The target is the periplasmic heavy metal sensor from an Acidobacteriota bacterium.

Target sequence: MRWHAAALLGFLVFLASGPVDAANQNGQRHGWWLSDEVRAHVELTDDQSARLDRIYKRALPKLRDSMRRLNAEEHTLSQLVADMGVEEIDVTRQVDRVEAVRSELSKTRLLMVFRMYRVLEPDQRDALDQWRNRDSSSQHSDRRRSRQR

Starting minibinder sequence: MSEEEERLLELYRKFKKIYRKFIKSKGSPEYLEEAYEIRDDFLEAKKKVKKTNPEFVEEILENLYSDFTYYLADPGFDPDKLLEIYRIVFPPD

Structure prediction before any mutation:
């Protein structure tokens, strides 16, 4: 684990230009703190957006490492459960390994989100929550269409 | 671009559409089924392109990783739902 593909791939993404970038043009592929629409709605300052981005980037290597390790440990557990010859203790030890990595991922994600929310003022947090509800097919629009029809 | 690279990019676009629907639906399971239906084709296309242009494959995988980590940073989305669809695209070696 001396190399982390995320760090090297991060460099490659900064340097890369071409068909993959074109395929991403209409998708939101940046964090909410960099989206022009969200920034305008929440009224993020440029300083707040930069601080949110730094918090995200600081957490990113551990998030990616934990995601990869969790996927591998869950796969190992799946293989053990499919093997009728394994001992129950081997299964429970593997469950412990899975849950340890899951806990690492959960803590890293929670602290990142917690630190991000502390950057925002309370009214900005409310505005972000409102934007997220609107983005899920606009609850008001869906209810109006349903009642009218 | 080679034919293999075009196929991989086509499957990447299909996955992105499925992923956006999955996110918008807050993790509805029918989009997991859709992702699973293209999974083997995607993995096969990835293997083929990795032989001749591994940097192209790494670029696609980096963009997919960023899509997942973006929504891990979204407090309104359930991380367990993200992990469900992540596993389909990134099976362990």
């Amino acid at each position: 684990m001396r190399w982390h593909a995320a760090a090297l791939l991060g460099f490659l993404v900064f340097l890369a230009s071409g068909p993959v970038d074109a395929a991403n043009q209409n998708g939101q592929r940046h964090g909410w703190w960099l989206s022009d629409e969200v920034r305008a709605h929440v009224e993020l300052t440029d300083d707040q957006s930069a601080r949110l981005d730094r918090i995200y980037k600081r957490a990113l290597p551990k998030l990616r490492d934990s995601m990869r390790r969790l996927n591998a440990e869950e796969h190992t557990l799946s293989q053990l459960v499919a093997d009728m010859g394994v001992e129950e203790i081997d299964v429970t030890r593997q469950v412990d390994r899975v849950e340890a990595v899951r806990s690492e991922l959960s803590k890293t994600r929670l602290l990142m989100v917690f630190r991000m929310y502390r950057v925002l003022e309370p009214d900005q947090r409310d505005a972000l929550d409102q934007w997220r509800n609107r983005d899920s097919s606009s609850q008001h629009s869906d209810r109006r269409r349903s009642r009218q029809r | 671009m080679s034919e293999e690279e075009e196929r991989l990019l086509e499957l990447y676009r299909k996955f992105k559409k499925i992923y956006r629907k999955f996110i918008k639906s807050k993790g509805s399971p029918e989009y997991l089924e859709e992702a699973y239906e293209i999974r083997d084709d995607f993995l096969e296309a990835k293997k083929k392109v990795k032989k001749t242009n591994p940097e192209f494959v790494e670029e696609i995988l980096e963009n997919l990783y960023s899509d997942f980590t973006y929504y891990l940073a979204d407090p309104g989305f359930d991380p367990d739902k993200l992990l469900e669809i992540y596993r389909i695209v990134f099976p362990p070696d």

All structures and effects reported here come from computational prediction, not from measurement.

In the first trial, the R87N variant is predicted to bring neither gain nor loss in binding. Arg87, on binder helix 4, lies against target Asn71 and forms a salt bridge with target Glu74. The shorter asparagine has only a hydrogen bond to Glu74, which appears to be an adequate substitute. The starting design is retained.

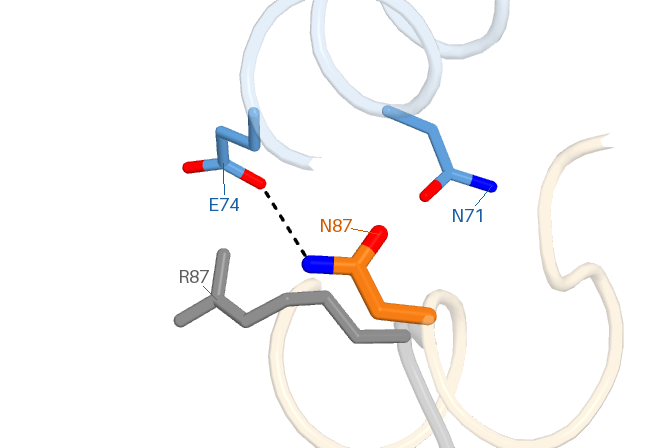
R87N beside target Asn71 and Glu74, with the old side chain in gray, the new one in orange and target residues in blue. In every panel, a dashed line is a polar contact in that particular model; the text counts only contacts that most of the models share.

After E10R, the binder is expected to roughly match the starting design in affinity. Neither side chain at this helix 1 position makes a lasting target contact, which may be why the charge reversal is tolerated. Binder Met1 loses its contact with target Pro19, and the mutation is not kept.

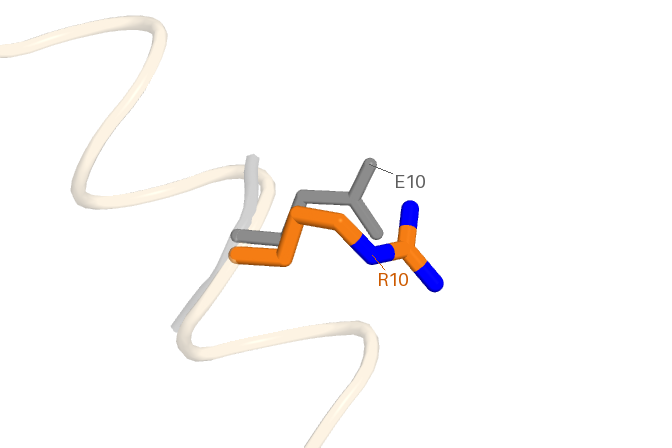
E10R, with no target residue near enough to be drawn.

With P91L, predicted binding stays level. Pro91, in the binder's C-terminal loop, only grazes target Asn71, whereas leucine rests against target His75. Further contacts appear, including one between binder Pro92 and target Ala72, but they bring no evident benefit, so proline stays.

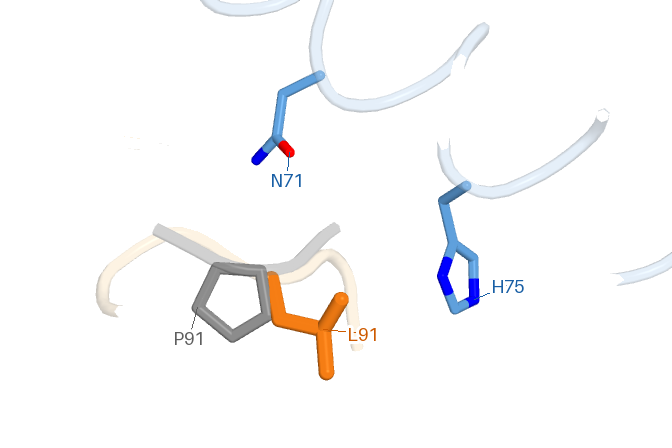
P91L with target Asn71 and His75.

The D74A variant is predicted to bind far worse and is dropped. Asp74, in the loop after binder helix 3, makes a salt bridge with target Arg132 and a backbone hydrogen bond to target Arg109. With alanine, the binder cannot be placed reliably on the target. Loss of the carboxylate is a plausible cause, although there are no dependable new contacts to compare.

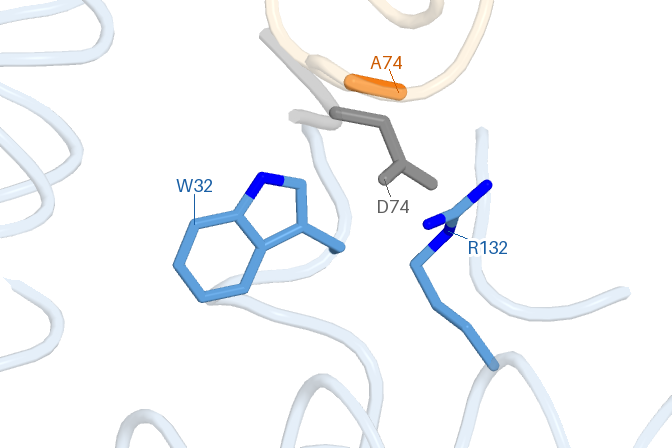
D74A with target Trp32 and Arg132.

After K24L and Y86V together, computed affinity is on a par with the starting design. On binder helix 1, Lys24 skims target Ser136, while Leu24 meets target Gln139. On helix 4, Tyr86 lies against target Met67 and Asn71, while the smaller valine scarcely reaches Asn71. Elsewhere, binder Glu58 gains a salt bridge with target Arg68, and binder Asn63 loses its hydrogen bond to target Asn24. These changes may offset one another, and neither mutation is carried forward.

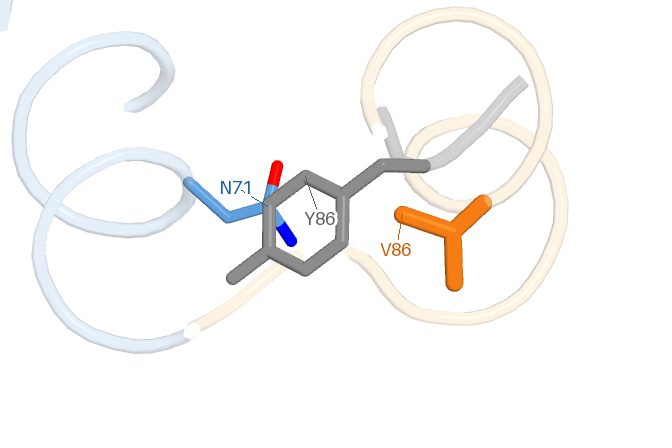
Y86V near target Asn71, with the old binder superimposed on the new pose.

With D74Q, predicted binding falls steeply. The contacts of binder Asp74 with target Arg109 and Arg132 again give way to an uncertain placement. Glutamine is polar but longer and uncharged, and it fails as alanine does. This suggests that the loop needs the charge or particular shape of aspartate, which is retained.

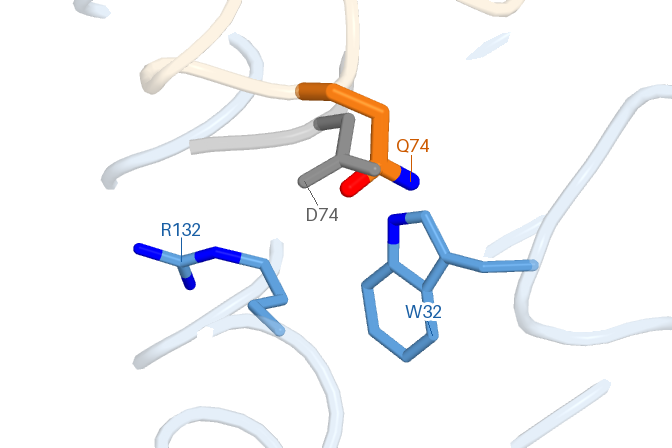
D74Q with target Trp32 and Arg132.

The variant combining R87K and D93E is predicted to bind better and becomes the best design so far. Binder Lys87 preserves the salt bridge with target Glu74 but lacks arginine's contact with target Asn71. The binder's terminal residue 93 has no stable target partner in either form, and binder Ile60 and Phe68 lose contact with target Val20 and Met67, respectively. The contacts do not explain the gain, and neither mutation can be credited alone.

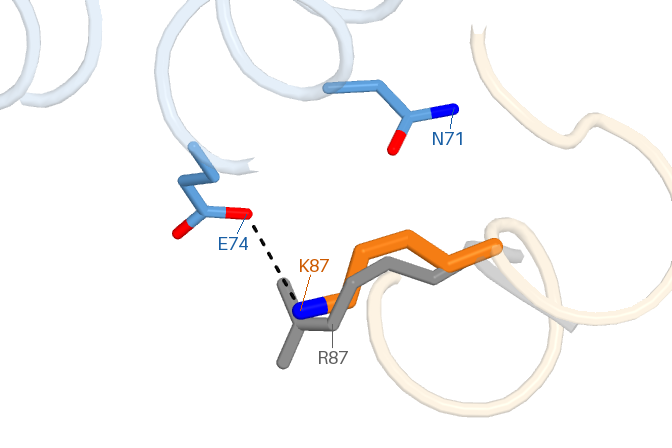
R87K with target Asn71 and Glu74.

After L83F, the binder shows a predicted gain in affinity over the best design so far. In that design, Leu83 on helix 4 contacts target Met67 and Leu105, whereas phenylalanine spans target Met67, Leu70 and Asn71. The broader ring probably covers this largely nonpolar patch more fully. Binder Ile60 also regains its contact with target Val20, and the mutation is carried forward.

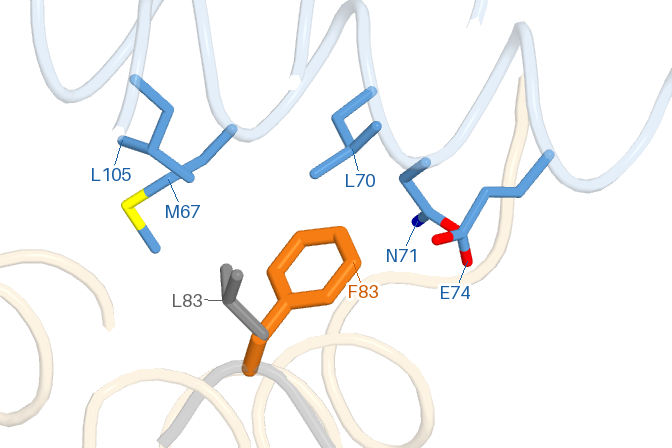
L83F among target Met67, Leu70, Asn71, Glu74 and Leu105.

With Y65M, modelled binding rises, and the mutation joins the best design so far. Both tyrosine and methionine at this helix 3 position lie against target Arg64. Flexible methionine may fit the aliphatic part of the arginine more comfortably, but the unchanged contacts leave the reason open.

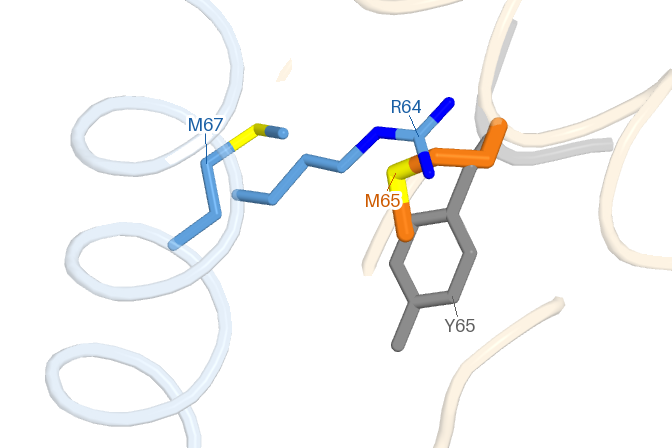
Y65M with target Arg64 and Met67.

The K16R variant is predicted to bind about as well as the best design so far. Lys16, on binder helix 1, already forms a hydrogen bond to target Asn24. Arginine preserves it, presses against Asn24 and bonds to its backbone, but also brings positive charge close to target Arg29. Repulsion may cancel the added interactions, and lysine stays.

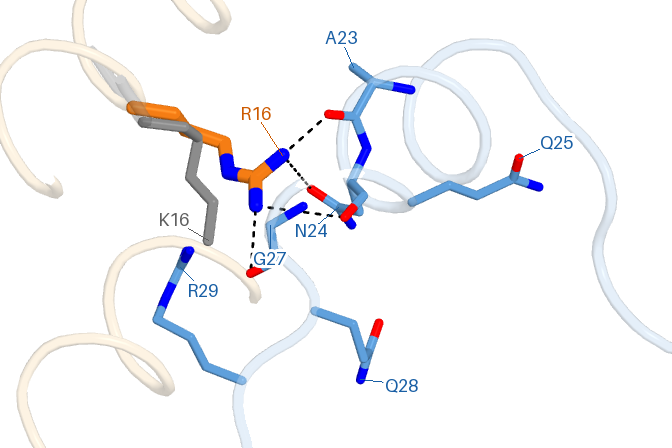
K16R with target Ala23, Asn24, Gln28 and Arg29 among the residues drawn.

After P79E, expected affinity is essentially unchanged. Pro79, on binder helix 4, rests against target Arg109. Glutamate adds a salt bridge to that arginine, contacts target Leu105 and forms a hydrogen bond to target Ser106, while binder Tyr12 loses its hydrogen bond to target Asn24. That loss, or the cost of stripping water from a charged group, may absorb the benefit. The mutation is not adopted.

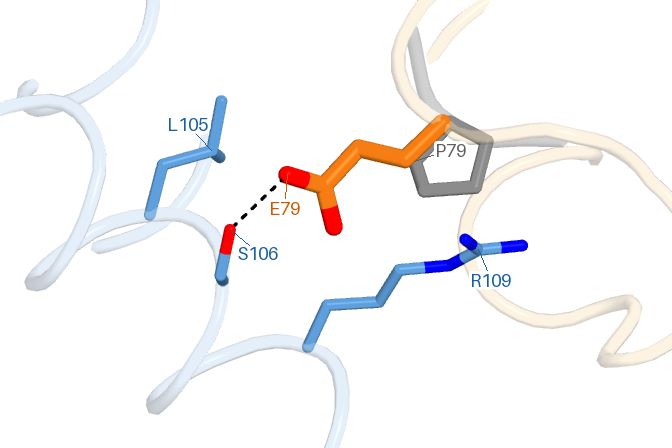
P79E with target Leu105, Ser106 and Arg109.

With G76P and F83R together, predicted binding drops sharply, and both are discarded. In the binder loop, proline settles against target Arg132, which Gly76 only brushes. Binder Arg83 still touches target Leu70 and gains a salt bridge with target Glu74, but it gives up the ring's contacts with target Met67 and Asn71 and approaches the positive target Arg102. A charge on this nonpolar patch is a plausible cause, but a loop constrained by proline could also be responsible.

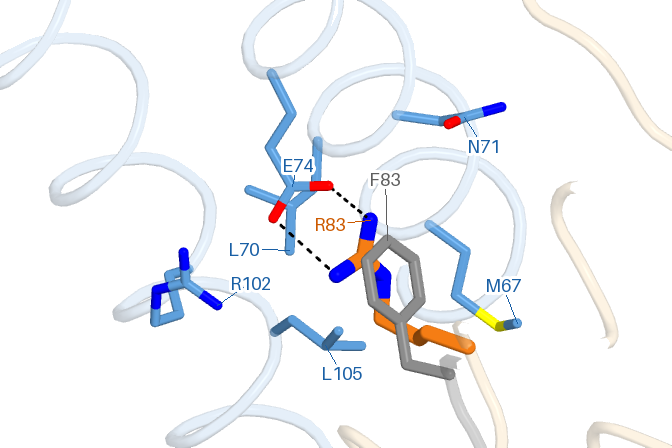
F83R among target Met67, Leu70, Asn71, Glu74, Arg102 and Leu105.

The variant combining Y31L and A73V is predicted to bind far worse and is rejected. Position 31, on binder helix 2, has no persistent target contact before or after. Ala73, at the end of helix 3, nestles among target Trp33, Tyr56, Met112 and Met116 and makes a backbone hydrogen bond to target Trp32. Valine loses that bond and the Met116 contact, and nearby binder Tyr70 parts from target Arg29 and Trp33. The branched side chain may be too bulky for this pocket, although the trial does not separate the two mutations.

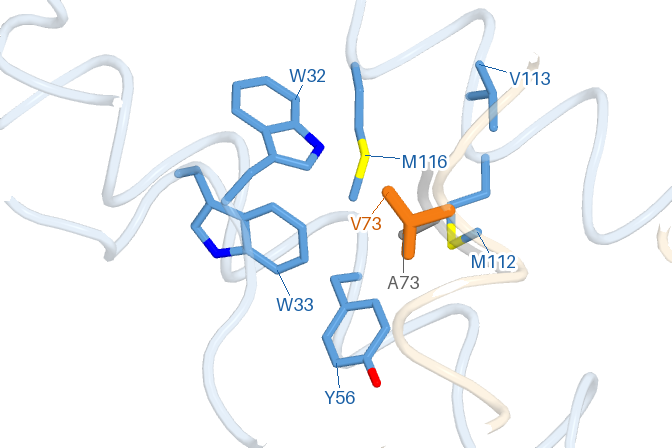
A73V among target Trp32, Trp33, Tyr56, Met112, Val113 and Met116.

After R20L, the binder is expected to have much the same affinity as the best design so far. Arg20, on binder helix 1, leans on target Gln28, while leucine finds no lasting partner. The contact therefore seems to contribute little, and the mutation is not kept.

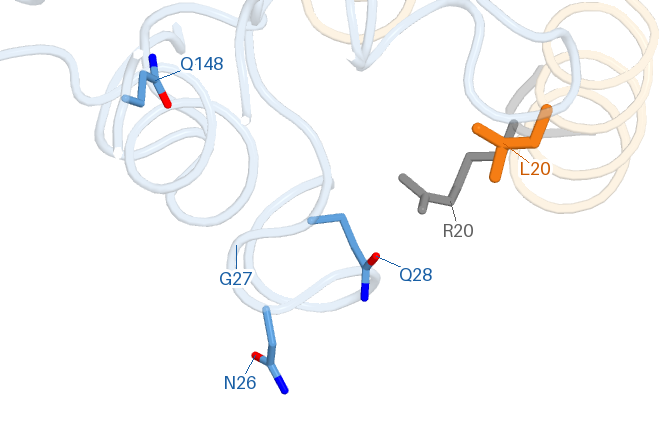
R20L with target Asn26, Gly27, Gln28 and Gln148.

With L72Y, computed binding shows no clear shift. Leu72, on binder helix 3, contacts target Met67 and Arg109 and makes a backbone hydrogen bond to the latter. Tyrosine keeps these interactions and also reaches target Leu63 and Leu105, while binder Tyr70 loses contact with target Arg29. The site appears to accommodate a larger residue without rewarding it, so leucine stays.

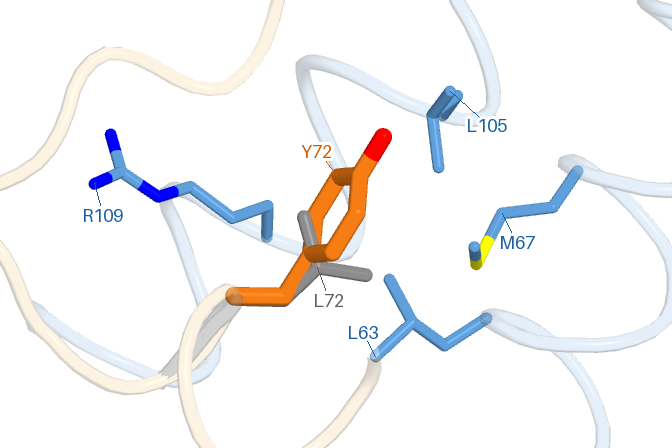
L72Y with target Leu63, Met67, Leu105 and Arg109.

The best design overall carries Y65M, L83F, R87K and D93E. It is predicted to bind far better than the starting design, and its interface is modelled with confidence.

Final sequence: MSEEEERLLELYRKFKKIYRKFIKSKGSPEYLEEAYEIRDDFLEAKKKVKKTNPEFVEEILENLMSDFTYYLADPGFDPDKLFEIYKIVFPPE

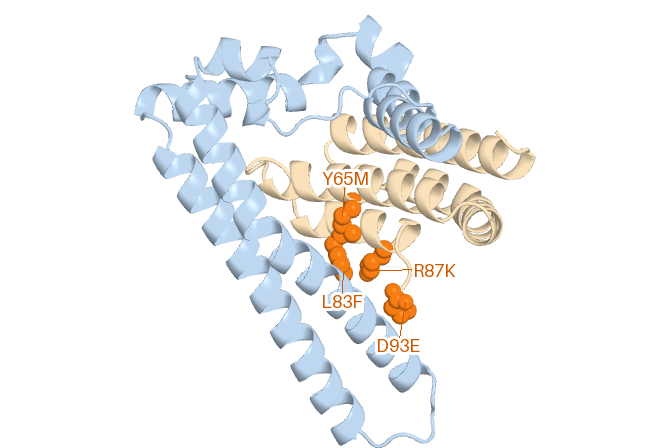
The final complex, with the target in pale blue, the binder in pale orange and side chains that differ from the start as orange spheres.

The predictions favor a binder anchored by the end of helix 3, the following loop and helix 4. They favor aspartate at binder position 74, near target Arg109 and Arg132, although the Arg132 salt bridge is absent from the final model and may not be the whole reason. Position 73 probably needs to stay small for the pocket around target Trp33 and Met116. Phenylalanine is preferred at binder position 83, against target Met67 and Leu70, and methionine at position 65, against target Arg64. Binder Lys87 pairs with target Glu74, but its predicted benefit is seen only together with D93E.

The changes to avoid are alanine or glutamine at binder position 74 and, on the less certain evidence of paired mutations, valine at 73, arginine at 83 and proline at 76. Extra contacts from binder positions 16, 72, 79 and 91 leave predicted affinity about the same, which suggests that this target rewards a close fit at a few sites more than a wider spread of contacts.